# Editing a nanobody against ThiS

The target is ThiS from Shewanella, a small sulfur carrier protein involved in thiamine biosynthesis. The modelled binding site spans a helix, the loop after it, a neighbouring strand and the N-terminal tail.

Target sequence: MPQIDSHSQITLQLNGVEQIVRANLNLAELLILCDLPTQSVAIVVNDSVVPRSRWMHAVCQADDNITVFSAVAGG

Starting nanobody: EVQLVESGGGLVQPGGSLRLSCAASGFTFSSYKMSWVRQAPGKGLEWIGVINTRGSTVYNPSLKSLVTISRDNSKNTLYLQMNSLRAEDTATYYCARNNRGSLMIVRRKLGIWGQGTTVTVSS

Predicted structure:
């Protein structure tokens, strides 16, 4: 059975759906892996807004409750 | 019939560069995330990275400075550019199609993947 770094996986909630992802994954990478838009969204982790400037440094943790929702992009 | 065919492998000297291609057919290429993985002789599968439908990439951190994944949706082709190759990069390299648009990023089979192309780094 193929395994890709399986010894470092965590479980979290993304928009109410359980996801199993690699440990040490930051929020910017999470959006990419889930094929979510990055240009016009806001992210809340455990009821705290995480500004875009911090996404590359905000590492996902086990059991995080993450909500990604559209922000008005203009136009 | 979904097919992925890797090409571009071969013998390369240490420090060299190589670009691998993966020709996709039988499905809507632009609608799927695509991955590169490799397997060195006697080792398990090592994920290299993934490119999503929008062209954004996530890489294995230990390989991030050495590889670049790109795609050309008009040619149904996935690419892997490798630079500064070393002997430990000797492996069979596979392209794989990730699940269509799923939010699940799980340790399951990657679905469809090719037969691989072999890269040998040797002086």

Every structure and binding outcome here comes from prediction, not measurement. Residues are numbered sequentially along each chain, without an antibody numbering scheme.

At the start, the nanobody's binding loops share the work. K33 in CDR1 and N52, T53 and R54 in CDR2 hydrogen-bond around the end of the target helix. In CDR3, L103, V106 and R107 reach target Q19, I20 and Q3, respectively. Each trial edits the best design so far, called the parent sequence, and only improvements carry forward.

## Trial 1: V50F/S56W

What do two aromatic side chains do in CDR2?

Result: The variant underperforms in silico. In the parent sequence, V50 grazes target L33 and S56 rests on target I32. Large rings may crowd the helix, but the variant has no reliable pose to confirm this.

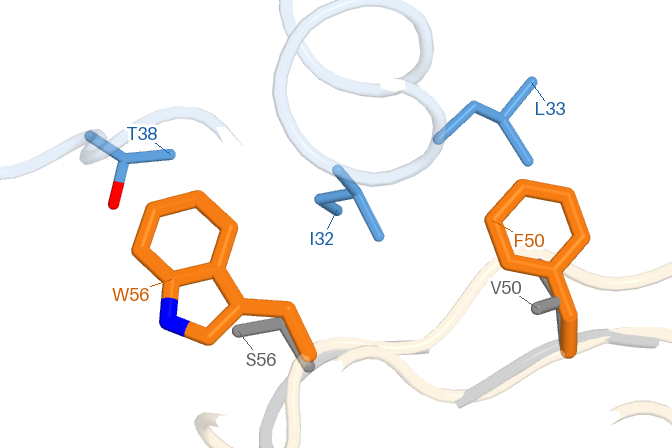
V50F/S56W laid onto the parent pose near target I32, L33 and T38, with old side chains gray, new ones orange and target residues blue. Only one of the repeated predictions is pictured each time, with dashes for its possible hydrogen bonds; some don't hold up in repeat predictions, and the text doesn't count them.

## Trial 2: T53K/S56L

How does CDR2 take a lysine and a leucine?

Result: Predicted binding is weaker, and the pose is uncertain. Binder T53 normally hydrogen-bonds to target D35 through both backbone and side chain. Lysine offers a complementary charge but may sacrifice that short-range geometry. Leucine beside target I32 could also contribute.

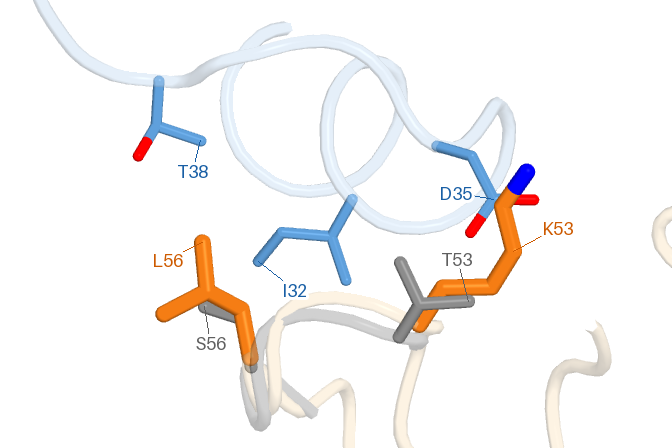
T53K/S56L with target I32, D35 and T38.

## Trial 3: N52K/T57F

What about lysine at 52 and phenylalanine at 57?

Result: The pair comes out behind in the prediction. The edits replace N52, which hydrogen-bonds to the backbone of target I32, and T57, which only brushes that residue. Losing the bond is a plausible cause, though no dependable pose emerges.

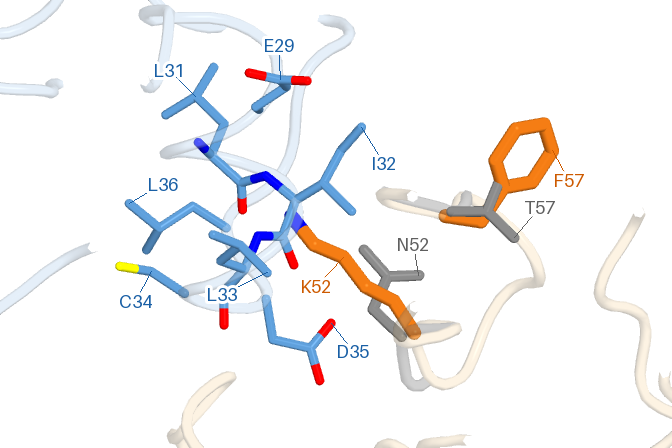
N52K/T57F laid onto the parent pose near target I32, L33 and D35.

## Trial 4: S56E/R107L

Does a shift toward negative charge matter?

Result: Predicted binding is about the same. E56 lies against target I32 as serine did, L107 gives up arginine's contact with target Q3, and binder R54 loses its bond to the backbone of target D35. Those lost contacts appear dispensable. Neither edit is kept.

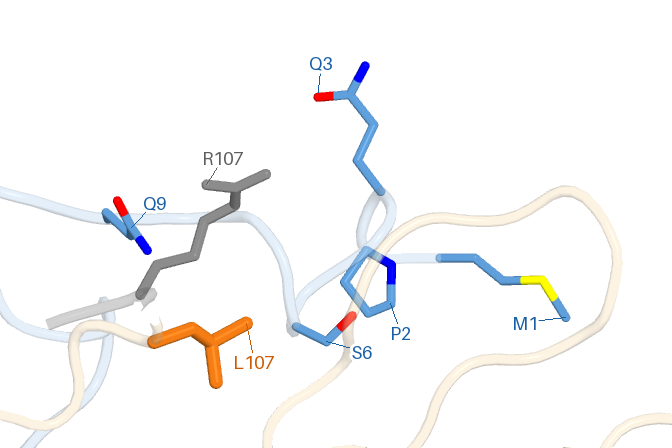
R107L with target M1, P2 and Q3.

## Trial 5: V106Y/R107G

What happens with a ring and a glycine side by side in CDR3?

Result: The variant outperforms in silico and becomes the parent sequence. Binder position 106 moves from target I20 to I4 and Q9, while G107 has no stable partner and R54 again loses its bond. Glycine's flexibility may help the loop settle, but the two edits cannot be separated.

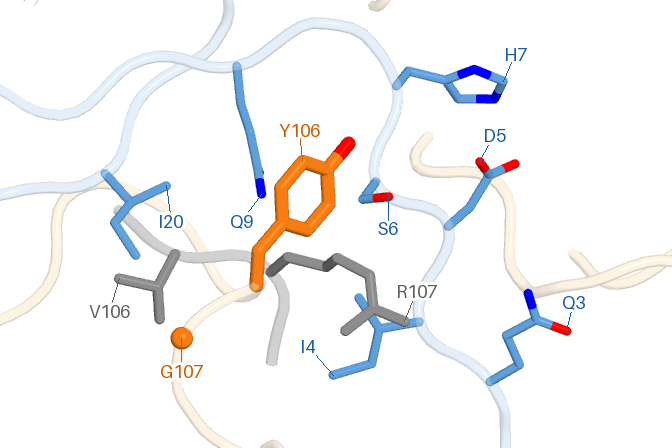
V106Y/R107G with target Q3, I4, Q9 and I20.

## Trial 6: S56E/L110D

How do acidic residues in CDR2 and CDR3 fare together?

Result: Predicted binding is stronger, and both edits carry forward. Position 56 still touches target I32, and position 110 has no lasting contact before or after, so local contacts do not explain the gain. Elsewhere, binder W47 and M104 gain target R22, M104 also gains target L33, and L103 loses a backbone bond to target Q19, suggesting that CDR3 shifts.

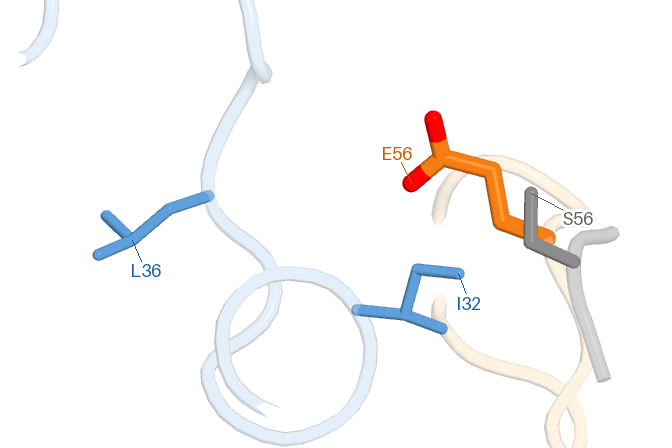
S56E with target I32 and L36.

## Trial 7: K33N/Y106H

What follows from smaller polar residues in CDR1 and CDR3?

Result: The design falls far behind in the prediction and cannot be placed reliably. In the parent sequence, K33 bonds to the backbone of target L33, while Y106 now touches target Q9 and I20 and bonds to the R22 backbone. Shorter side chains may not span those gaps.

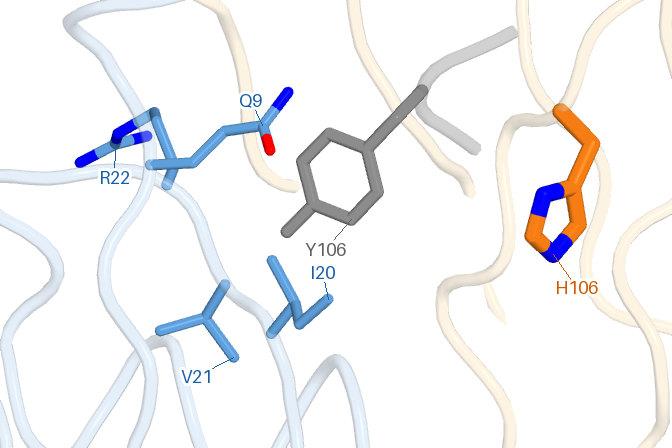
Y106H laid onto the parent pose near target Q9, I20 and R22.

## Trial 8: K33I/M104W

How do isoleucine in CDR1 and tryptophan in CDR3 behave?

Result: Predicted binding is much weaker. Binder I33 touches target D35, but its hydrocarbon side chain cannot replace lysine's hydrogen bond. W104 keeps target R22 and L33 yet loses V21, and binder W47 leaves R22. Either the missing amine or the rigid ring could be responsible.

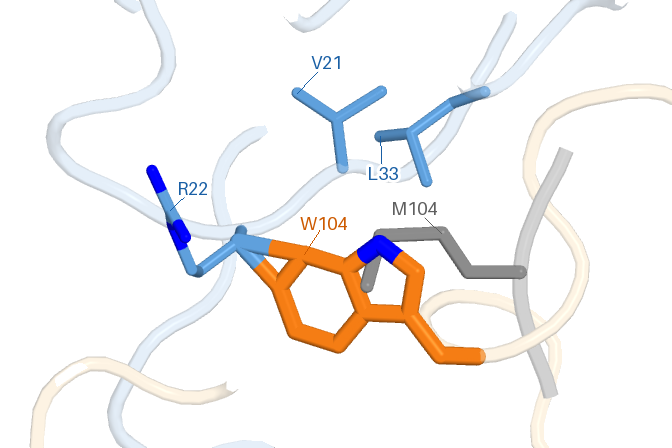
M104W with target V21, R22 and L33.

## Trial 9: T53Y/V58Y

What do two tyrosines do to CDR2?

Result: They underperform badly in silico, leaving no trustworthy pose. T53 had bonded to target D35, and V58 had nestled against target E29, I32 and L33. Both sites probably suit compact side chains.

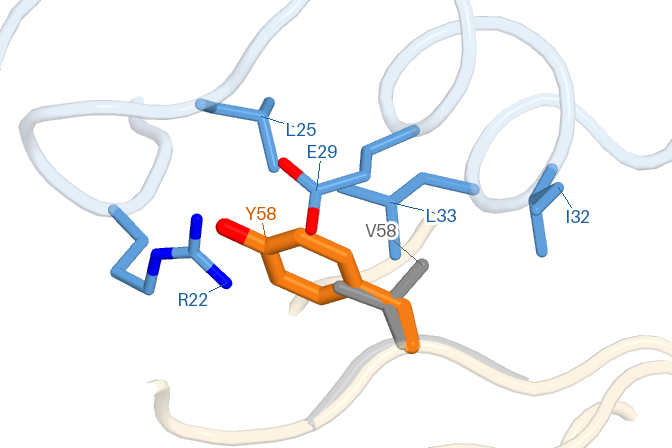
V58Y laid onto the parent pose near target E29, I32 and L33.

## Trial 10: N52V/M104Q

What if position 52 turns nonpolar and 104 polar?

Result: The variant comes out behind in the prediction. V52 still touches target I32 and D35 but loses the hydrogen bond. Q104 gains a bond to the backbone of target R22 while leaving V21. The new bond apparently does not offset the losses.

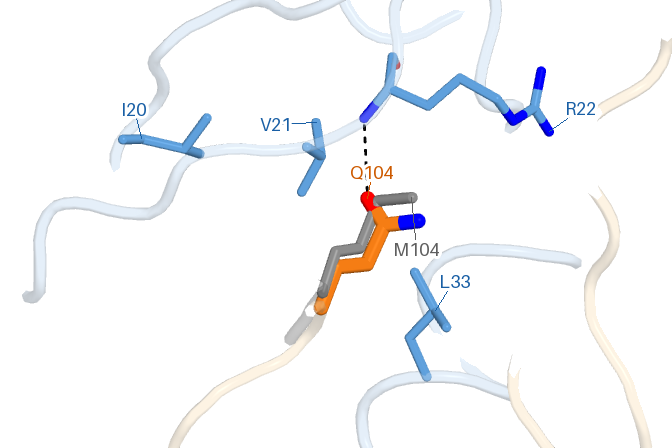
M104Q with target V21, R22 and L33.

## Trial 11: L103F/Y106F

How does CDR3 respond to two phenylalanines?

Result: The prediction is essentially level, so the parent sequence stays. F103 adds target L14 and L30 to leucine's contacts. F106, lacking a hydroxyl, loses the bond to target R22 and touches V21. Gains and losses may cancel.

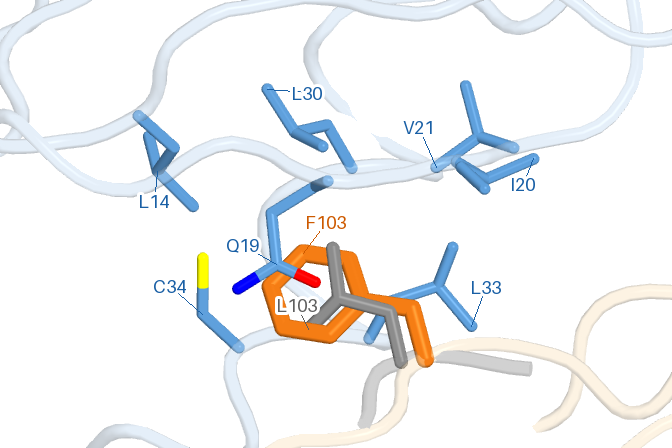
L103F with target L14, V21, L30 and L33.

## Trial 12: E56G/Y106V

What comes of shrinking positions 56 and 106?

Result: This design comes out ahead in the prediction and becomes the parent sequence. G56 only skims target I32. The restored V106 keeps target Q9 and I20, and a backbone-to-backbone bond with target I4 replaces tyrosine's bond to R22. Binder G101, L103 and K109 also gain target Q19, L14 and M1, respectively. Less bulk may let CDR3 seat more closely.

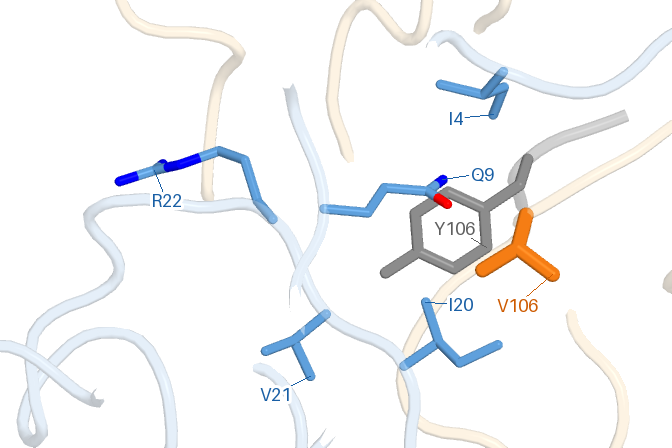
Y106V with target I4, Q9, I20 and R22.

## Trial 13: K33Y/V106K

What happens with tyrosine at 33 and lysine at 106?

Result: Predicted binding is far weaker, with no clear pose. The pair removes the lysine that bonds to target L33 and puts a charge where valine met hydrophobic target I20. Either could be costly.

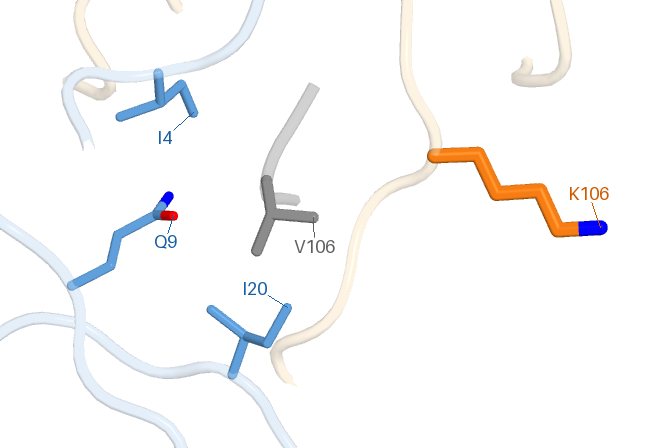
V106K laid onto the parent pose near target I4, Q9 and I20.

## Trial 14: N52I/G56Y

How does a more hydrophobic CDR2 fare?

Result: It underperforms in silico. Like valine earlier, I52 keeps touching target I32 and D35 but cannot supply asparagine's hydrogen bond. Y56 merely grazes target I32 and Q39, probably offering little in return.

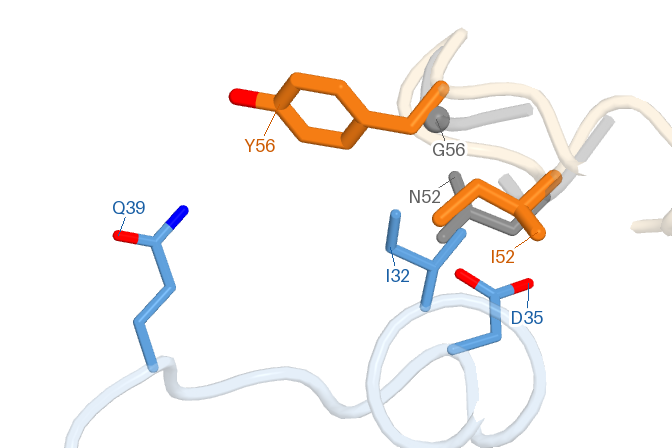
N52I/G56Y with target I32, D35 and Q39.

## Trial 15: G107P/R108E

What do a proline and a charge reversal do in CDR3?

Result: The variant lands far behind in the prediction. Both positions lose their faint contacts with the target's tail, and binder Y59 and G101 lose backbone bonds to target R22 and Q19. Despite some new contacts elsewhere, the stiffness or the charge may unsettle the loop.

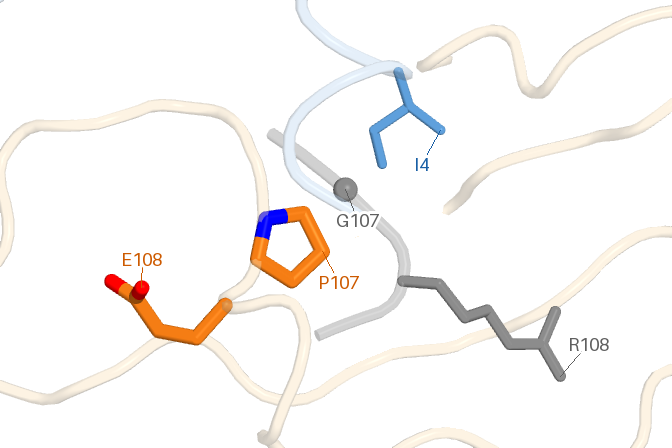
G107P/R108E near target I4, with the parent laid onto the new pose.

## Trial 16: R54L/G101N

What about leucine at 54 and asparagine at 101?

Result: Predicted binding holds about steady, and neither edit is kept. L54 rests on target P37 as arginine did, suggesting that this contact needs no charge. Position 101 loses its backbone bond to target Q19, while binder K33 adds packing against target L33.

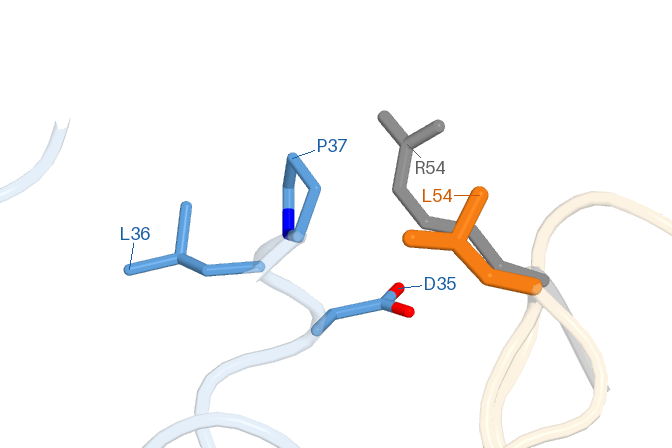
R54L with target D35, L36 and P37.

## Trial 17: N52H/R54L

How does that leucine fare beside a histidine?

Result: The pair underperforms heavily in silico. H52 loses the bond to target I32, neighbouring T53 loses its bonds to target D35, and L54 leaves target P37. Because R54L is tolerated in trial 16, histidine is the likelier cause, perhaps by displacing the loop.

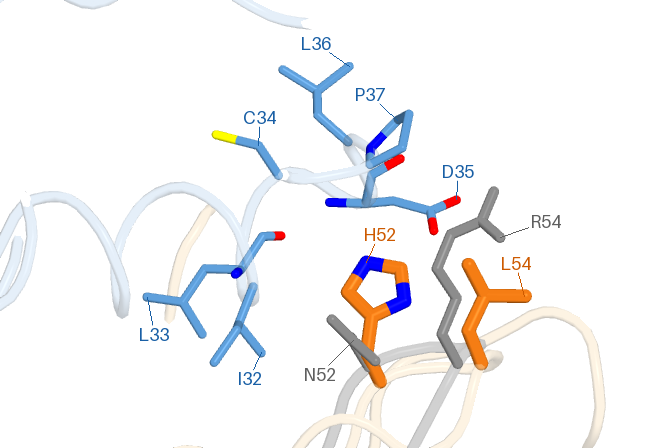
N52H/R54L with target I32, L33, D35 and P37.

## What the target wants

The best design comes from trial 12. It differs from the start by S56G/R107G/L110D, with far stronger predicted binding and a confidently modelled interface.

Final sequence: EVQLVESGGGLVQPGGSLRLSCAASGFTFSSYKMSWVRQAPGKGLEWIGVINTRGGTVYNPSLKSLVTISRDNSKNTLYLQMNSLRAEDTATYYCARNNRGSLMIVGRKDGIWGQGTTVTVSS

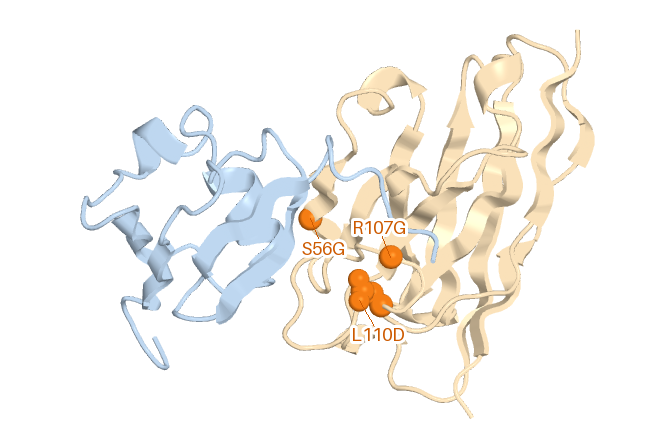
The final complex, with the target pale blue, the binder pale orange and side chains that differ from the start as orange spheres.

The predictions favor precise polar contacts at the end of the target helix: binder K33 and N52 to the backbone of target L33 and I32, and T53 to target D35. Beside these, they favor compact V58 on the helix, hydrophobic L103 and M104 around target V21, and V106 between target I4, Q9 and I20. The binder's framework adds L45 and W47 against the target's tail. Glycines at 56 and 107 and aspartate at 110 may help indirectly, while 54 and 103 appear to tolerate other hydrophobic side chains.

Since all edits come in pairs, individual effects remain inferences. Still, the predictions argue against replacing binder K33, N52 or T53, loading CDR2 with large rings, or combining proline at 107 with an acid at 108.